User: What can a nanobody do with a phenylalanine that sits on a loop, right where it has to bind? That residue stands out in this site on the nucleotidyltransferase domain protein from Acididesulfobacillus acetoxydans. Here are the sequences I'm starting from.
Target: MLAFEAEIADITRQIGERFNPEQVYLFGSCAKGWAHSRSDIDLCIIMPTRDKRVLVRDMLLELNYERDVDIVVYTPEEWSKHSQDPSTFANVIRRTGVKLRG
Starting nanobody: QVQLQESGGGLVQPGGSLRLSCAASGRATSITTMGWFRQAPGKGREFVASILRINGLTDYTDSVKGRFTISRDNAKNTMYLQMNNLKPEDTATYYCARWDYYSEDPSPENYDHWGQGTQVTVSS

The two are predicted to dock like this:
């Protein structure tokens, strides 16, 4: 059972509507069921971009959320390459995260 | 405000060991990455090692694998670099660095905050 399920569903809906990513994963304490009242929502977004830092900034500014949200972005090419490599964080997310979209 | 302060550098003979410390201040996020870089005279800054806050995932440049270990003490908000079997080519100024983001790319341009550096000299 996901912690903060309604909040996660709402932010995921907004991301889908505004940015249309290929995939979204939840990771971190919320995905593991270890979240407490001050836990962040940690999201991994797979979508094309020329500048991941700008995209993350735009998401954090345009989305409506009350809980702290952390966002990591991979392009589809990066995701394909890194998610299969056990030495990467992308691989940890693929193996242990919860796919929310895509 | 993030402030970073390195310590632990010095002069050591080949094969010796040193432990570098980086005392950090300021609030961190779950995806904060901290790292060590080094710069030898006449060269650019080279990635040495990094550690991701959320799960402790580490990465190392190939030339230090098996010899260097990055670690973090959450209670002290301090990062360490244990350097064993030191070689003359490890001689450099070592910098602690941080950014509140993560990427598989270890480029120094990704890091927003830097310490002032500590000198490590390995002399035969």
């Amino acid at each position: 059972m996901l912690a903060f399920e309604a909040e996660i569903a709402d932010i995921t809906r907004q991301i889908g509507e505004r940015f249309n990513p290929e995939q979204v994963y939840l990771f971190g304490s919320c995905a593991k069921g270890w979240a407490h009242s001050r836990s962040d929502i940690d999201l991994c977004i797979i979508m094309p971009t020329r500048d991941k830092r700008v995209l993350v900034r735009d998401m954090l500014l345009e989305l409506n959320y009350e809980r702290d949200v952390d966002i990591v972005v991979y392009t589809p090419e990066e995701w394909s390459k890194h998610s299969q490599d056990p030495s990467t964080f992308a691989n940890v997310i693929r193996r242990t995260g919860v796919k929310l979209r895509g | 405000q993030v402030q970073l302060q390195e310590s632990g550098g010095g002069l050591v003979q080949p094969g010796g060991s040193l432990r570098l410390s980086c005392a950090a201040s300021g609030r961190a996020t779950s995806i904060t990455t901290m790292g060590w870089f080094r710069q030898a005279p006449g060269k650019g800054r080279e990635f040495v090692a990094s550690i991701l806050r959320i799960n402790g995932l580490t990465d190392y440049t190939d030339s230090v694998k098996g010899r260097f270990t990055i670690s973090r003490d959450n209670a002290k908000n301090t990062m360490y670099l244990q350097m064993n079997n030191l070689k003359p080519e490890d001689t450099a100024t070592y910098y602690c660095a941080r950014w509140d983001y993560y990427s598989e790319d270890p480029s120094p341009e990704n890091y927003d905050h830097w310490g002032q550096g500590t000198q490590v000299t390995v002399s035969s």

Expert: The phenylalanine is the target's F89, and CDR2 gathers around it: the binder's L52, I54, N55 and L57 all touch it, as does Y102 from CDR3. Nearby, I31 in CDR1 reaches the target's F27, D70 and V72, while S30 hydrogen-bonds to D42 and D70. Elsewhere in CDR3, E104 bonds to Y74, and D112 forms a salt bridge with R53. Numbering simply counts along each chain; it is not an antibody scheme. Every structure here is a model, and every effect on binding comes from a computed interface score, not an experiment.

User: Take L57Q and E104I together. What is at stake?

Expert: L57, in CDR2, touches the target's T88 and F89. E104, in CDR3, hydrogen-bonds to Y74 and to the backbone of F89 and A90, and also lies against Y74, H82 and T88. The predicted effect of the double mutant is strongly negative, so the baseline stays as it is. The model finds no trustworthy placement for it, so new contacts can't be read. One plausible reason is that isoleucine cannot replace the glutamate's charge and hydrogen bonds, but the pair doesn't show which mutation does the harm.

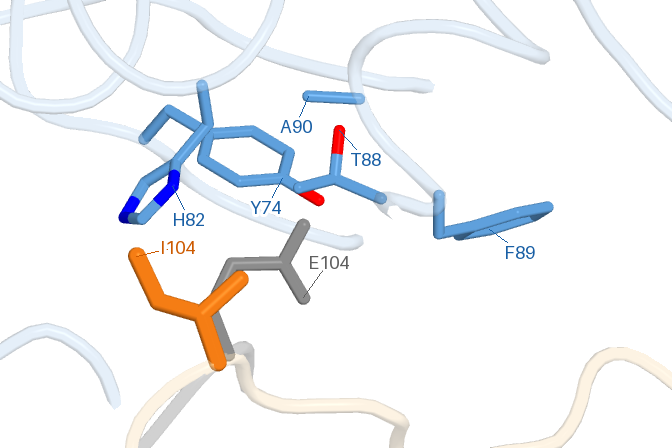
Close-up of E104I, with the old side chain gray, the new one orange, and the target's Y74, H82, T88, F89 and A90 blue. The close-ups each come from a single predicted structure, whose polar contacts are dashed; the text goes by what most predictions agree on, which may be fewer bonds.

User: What about N55Y alone? The asparagine is in CDR2 and touches only F89.

Expert: The modelled interface improves, and Y55 joins the baseline. The tyrosine still covers F89, reaches V92 as well, and its side chain hydrogen-bonds to the backbone of the target's G28. There is a cost: E104 loses its bonds to the backbone of F89 and A90, and N110 loses a backbone hydrogen bond to R53. Probably the large aromatic ring, with a polar group at its tip, offers more than the short asparagine did.

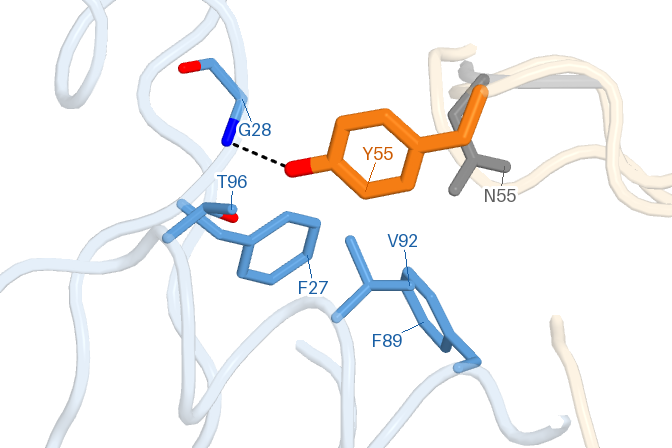
Close-up of N55Y beside the target's F27, G28, F89, V92 and T96.

User: Now Y55G, which puts a glycine where that tyrosine touches F89 and V92 and bonds to G28.

Expert: Computed binding goes down by a large margin, and Y55 stays. The glycine has no steady contact with the target. E104 regains its bond to the backbone of F89, but that doesn't make up the difference. The likely reason is simple: glycine has no side chain to fill the space.

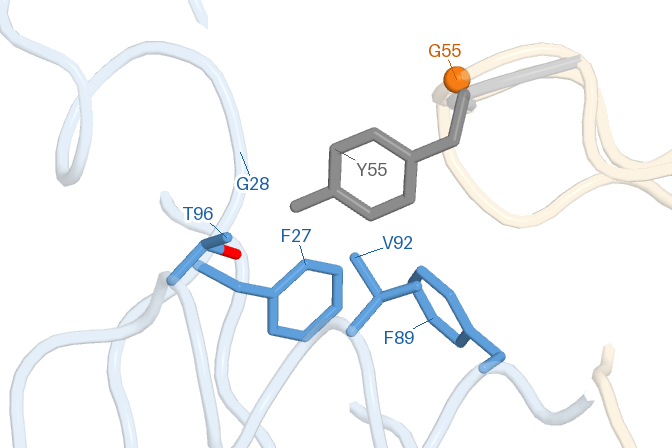
Close-up of Y55G beside the target's F27, G28, F89, V92 and T96.

User: Suppose position 55 keeps some bulk: Y55L, paired with D112L?

Expert: Y55 has the contacts just described, and D112, in CDR3, holds the target's R53 through a salt bridge. Together the two leucines are computed to be highly unfavorable, and neither is kept. No reliable pose emerges, so their contacts are unknown. Leucine at 112 cannot pair with a positive charge, which may contribute, but the loss can't be divided between the two mutations.

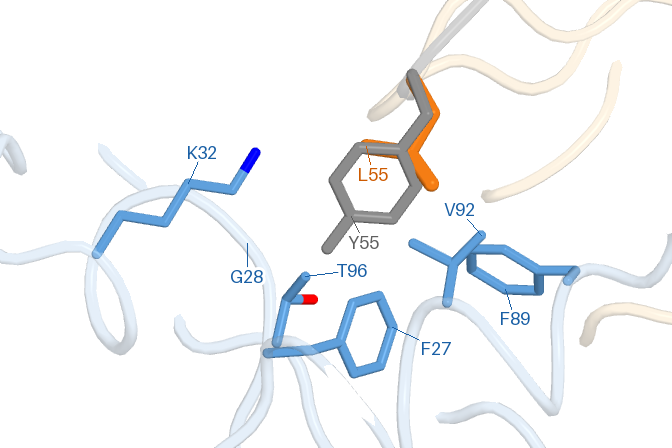
Close-up of Y55L beside the target's F27, G28, K32, F89, V92 and T96.

User: Y102L, then. Y102 is the CDR3 tyrosine resting against F89.

Expert: The predicted effect is negative, and large, so the tyrosine remains. Oddly, the contacts look healthy: L102 touches both V72 and F89 on the target, and E104 regains a bond to the backbone of A90. The contact list therefore doesn't explain the drop. Losing an aromatic ring beside F89 is a possible cause, no more than that.

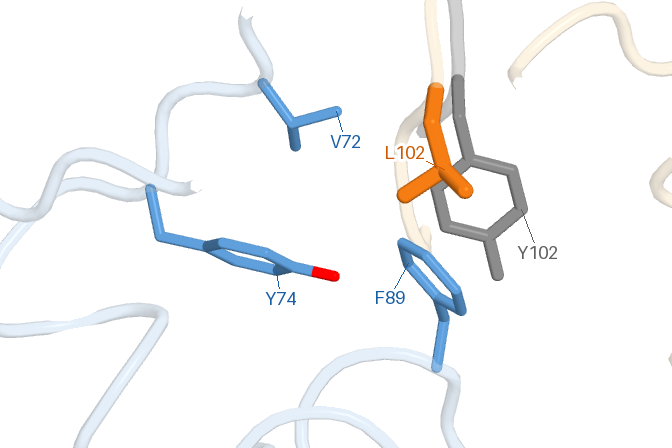
Close-up of Y102L beside the target's V72, Y74 and F89.

User: What if the ring stays and only the hydroxyl goes, as Y102F, alongside I31W?

Expert: Y102 touches F89, while I31 in CDR1 nestles among F27, D70 and V72. The modelled interface deteriorates badly with this pair, and the baseline is unchanged. The mutant has no dependable pose. Tryptophan is much larger than isoleucine and may not fit that spot, but Y102F was never tried by itself, so its share is open.

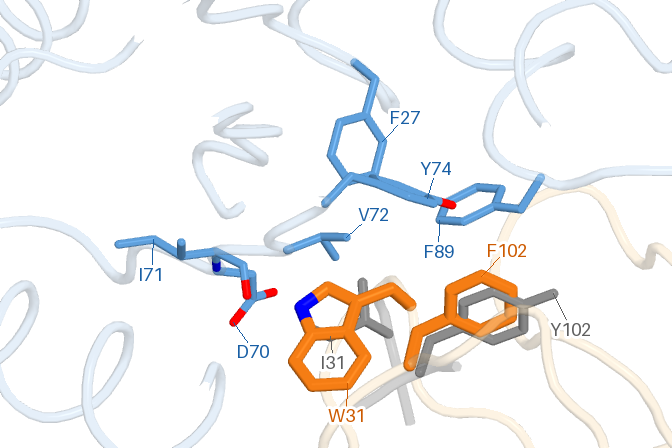
Close-up of I31W and Y102F beside the target's F27, D70, I71, V72, Y74 and F89.

User: And S30G with E104Q?

Expert: S30, in CDR1, hydrogen-bonds to the target's D42 and D70. E104 bonds to Y74 and touches H82. Computed binding goes down steeply, and both original residues stay. Again the pose is too uncertain to give contacts. Glutamine is nearly the size of glutamate but carries no charge, so the charge itself may matter; the lost serine hydroxyl could equally be involved.

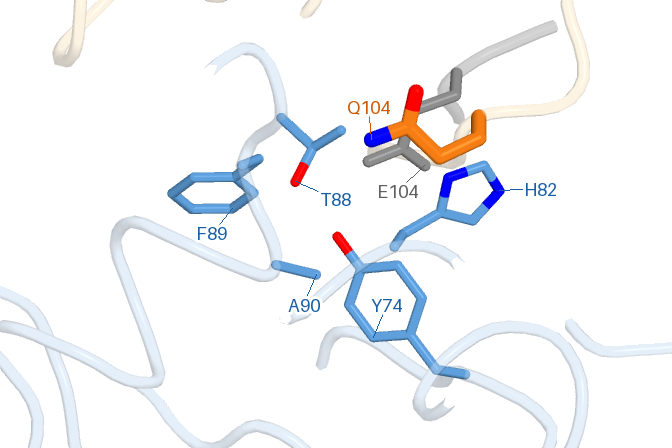
Close-up of E104Q beside the target's Y74, H82, T88, F89 and A90.

User: E104R and D112W change both acids at once. What then?

Expert: At stake are E104's contacts with Y74 and H82 and D112's salt bridge to R53. The pair is computed to be very unfavorable and is dropped. The model gives no credible placement to read. Both mutations remove a negative charge, a likely problem where the target offers R53, though the pair cannot say which loss weighs more.

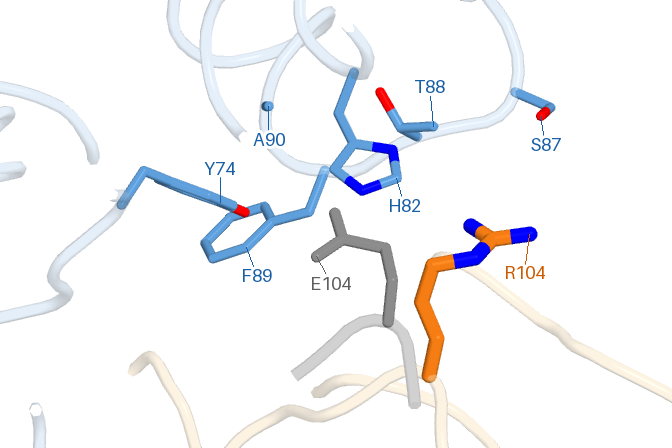
Close-up of E104R beside the target's Y74, H82, S87, T88, F89 and A90.

User: Something gentler: I31L, with L52Y in CDR2?

Expert: I31 touches F27, D70 and V72; L52 touches F89. The predicted effect is heavily negative, so neither mutation is carried forward. With no settled pose, the contacts are missing. Tyrosine is bulkier than leucine and may crowd the spot at 52, but this mutant alone cannot separate the two.

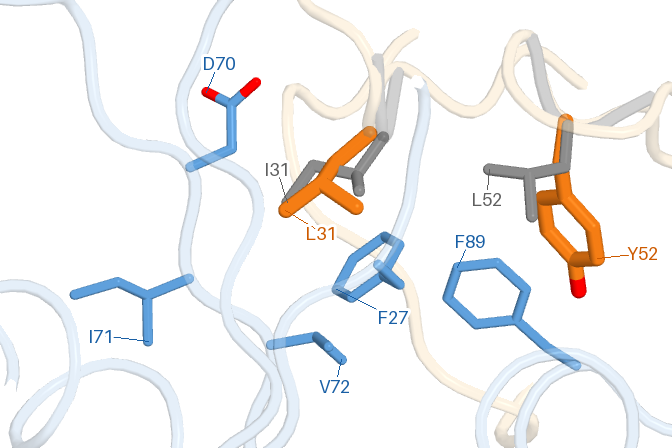
Close-up of I31L and L52Y beside the target's F27, D70, I71, V72 and F89.

User: Does I31L behave differently with W99G? W99 is the CDR3 tryptophan lying on the target's R53.

Expert: Here the modelled interface improves, and L31 and G99 both enter the baseline. L31 keeps F27, D70 and V72 and adds I71 and F89, while E104 regains a bond to the backbone of A90. G99 has no steady contact. The wider greasy contact of L31 may help, but why losing the tryptophan is tolerated isn't clear from the contacts. The result also makes L52Y the likelier culprit in the previous mutant.

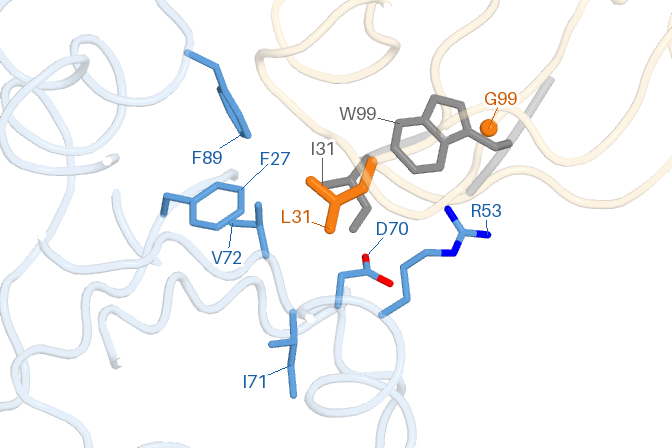
Close-up of I31L and W99G beside the target's F27, R53, D70, I71, V72 and F89.

User: Next, L52R with E109L. What do the old residues do?

Expert: L52 rests on F89, whereas E109, in CDR3, only grazes R53. Computed binding goes down sharply, and the baseline holds. R52 has just a marginal contact with F89, L109 grazes R53 much as the glutamate did, and L31 loses V72 and F89. Suspicion falls on L52R, since a charged side chain suits a greasy ring poorly, though the two were not tested apart.

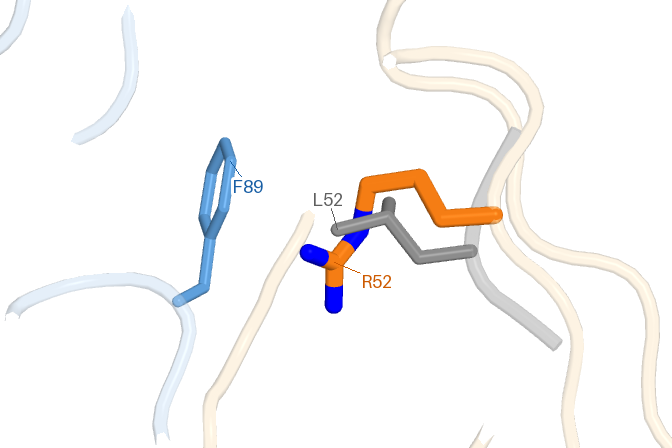
Close-up of L52R beside the target's F89.

User: And R27K with I54Q?

Expert: R27, in CDR1, makes a salt bridge with the target's D68, and I54, in CDR2, touches F27 and F89. The pair is computed to be unfavorable, plainly rather than drastically, and is not kept. K27 preserves the salt bridge. Q54 has no steady contact, and Y55 loses both its G28 bond and V92, although S30 gains a backbone hydrogen bond to D70. Polar glutamine probably suits the two phenylalanines less well than isoleucine.

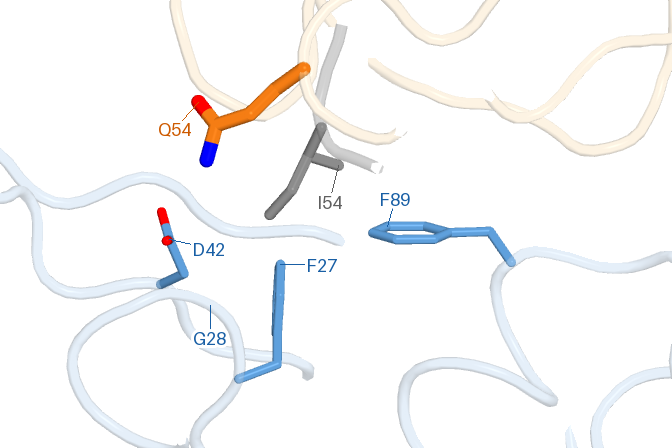
Close-up of I54Q beside the target's F27, G28, D42 and F89.

User: Try L31I, which restores the original isoleucine, together with Y101F in CDR3.

Expert: L31 touches F27, D70, I71, V72 and F89; Y101 touches R53 and V56. The predicted effect is positive, so I31 and F101 join the baseline. I31 is back to F27, D70 and V72, while F101 keeps its contacts and adds K52. S30 loses its bond to D70, and E104 its bond to the backbone of A90. Shedding a polar hydroxyl near V56 may be what helps, but the gain belongs to the pair.

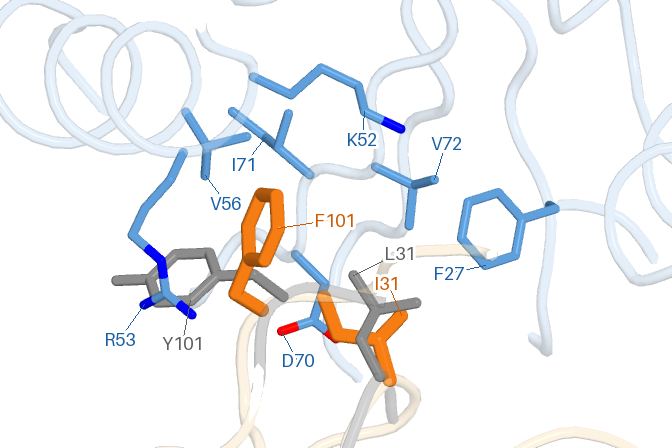
Close-up of L31I and Y101F beside the target's F27, K52, R53, V56, D70, I71 and V72.

User: What about I31V with F101Y, which puts that hydroxyl back?

Expert: I31 touches F27, D70 and V72, and F101 covers K52, R53 and V56. The modelled interface deteriorates, and both residues stay. V31 reaches only F27, and Y101 loses K52. S30 regains D70, and E104 the backbone of A90, yet the balance is still negative. Valine's smaller side chain probably leaves space unfilled, although the tyrosine may share the blame.

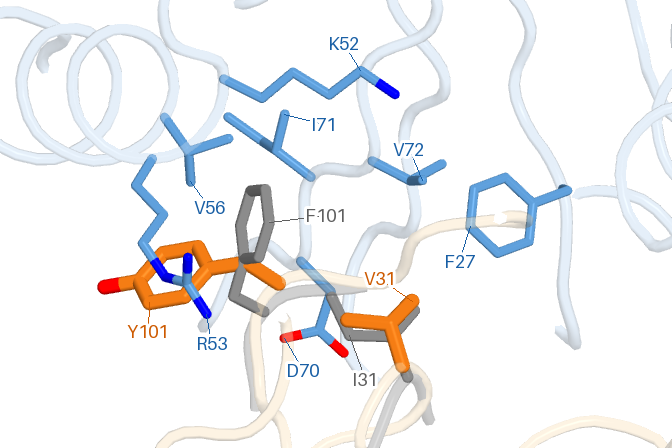
Close-up of I31V and F101Y beside the target's F27, K52, R53, V56, D70, I71 and V72.

User: I54W and D112R?

Expert: I54 touches F27 and F89; D112 has its salt bridge with R53. Computed binding goes down, and the baseline stands. Neither new residue makes steady contact, and Y55 loses its bond to G28. S103 gains a hydrogen bond to K52, and E109 now touches R53. Placing arginine near another arginine invites repulsion, a likely factor, but I54W is not cleared.

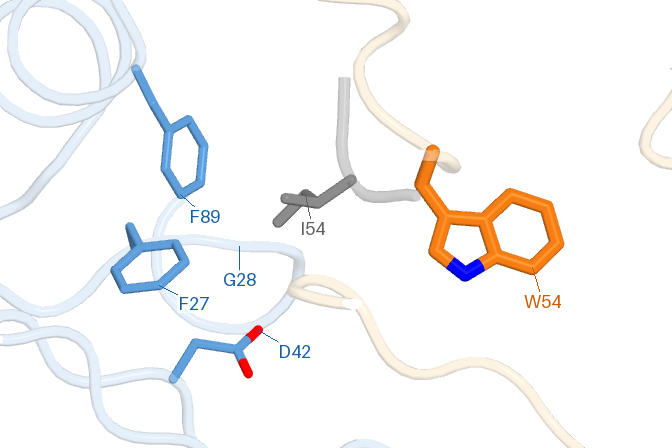
Close-up of I54W beside the target's F27, G28, D42 and F89.

User: Y55V with D112G?

Expert: Y55 touches F89 and V92 and bonds to G28, and D112 pairs with R53. The predicted effect is negative, so both are retained. V55 keeps only F89, and G112 touches nothing steadily. Valine cannot form the tyrosine's hydrogen bond, which fits the result, as does the missing salt bridge.

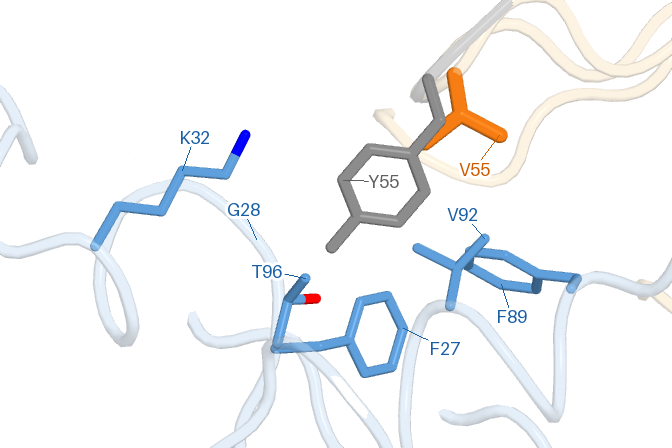
Close-up of Y55V beside the target's F27, G28, K32, F89, V92 and T96.

User: And F101I by itself, where the phenylalanine touches K52, R53 and V56?

Expert: Computed binding is essentially unchanged, so F101 stays. I101 keeps R53 and V56 but gives up K52. Elsewhere, S30 bonds to D70, Y55 touches K32 and E104 touches T88. The likely reading is that either greasy side chain serves here.

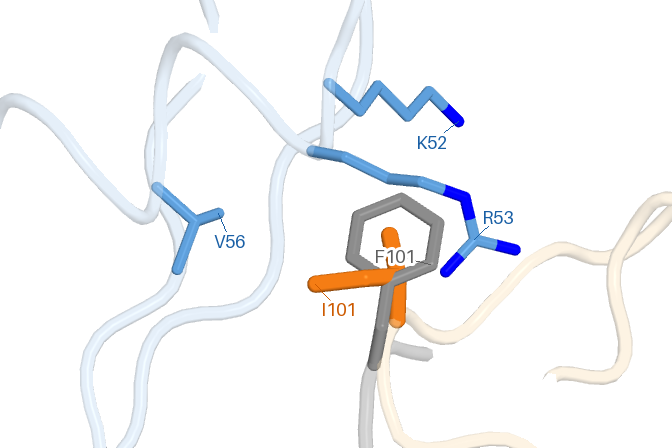
Close-up of F101I beside the target's K52, R53 and V56.

User: Which design comes out best overall?

Expert: The baseline with N55Y, W99G and Y101F, its I31 being the original residue. The model is confident of its interface, which is computed to be far better than the start's.
Best design: QVQLQESGGGLVQPGGSLRLSCAASGRATSITTMGWFRQAPGKGREFVASILRIYGLTDYTDSVKGRFTISRDNAKNTMYLQMNNLKPEDTATYYCARGDFYSEDPSPENYDHWGQGTQVTVSS

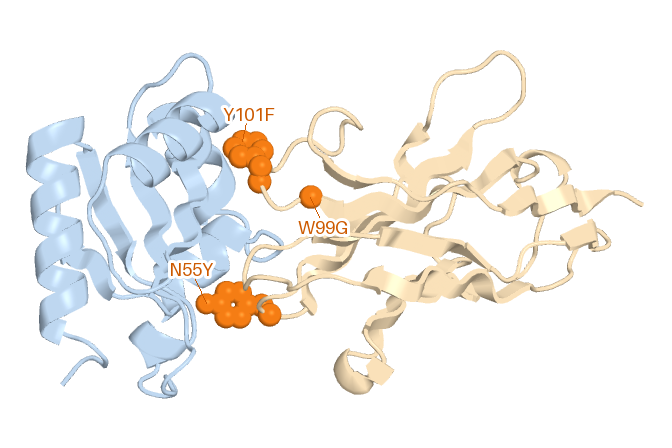
The whole final complex, target pale blue and binder pale orange, with the side chains that differ from the start shown as orange spheres.

User: So what does this target want from a binder?

Expert: The predictions favor greasy and aromatic cover over F89, flanked by acids.

In CDR2, position 55 favors tyrosine, which covers F89 and V92 and bonds to G28; glycine alone is strongly disfavored. Leucine at 52 and isoleucine at 54 look worth keeping, since every replacement tried came with a loss, always in a pair. L57 also touches F89, but its one test was shared.

In CDR1, position 31 favors a mid-sized greasy residue: isoleucine and leucine both appear in improved designs, while valine and tryptophan appear only in losing pairs. S30 offers hydrogen bonds to D42 or D70, though its importance is unproven.

In CDR3, keep Y102, because leucine fails there even with good contacts. Position 101 accepts phenylalanine or isoleucine, and tyrosine seems less suited. Keep acids at 104, facing Y74 and H82, and at 112, facing R53. Neutral or positive replacements there always accompany losses, though never in isolation. W99 appears dispensable, with the doubt that its removal was tested only alongside I31L.

Above all, avoid emptying position 55, putting polar or charged groups against F89, and giving up the negative charges.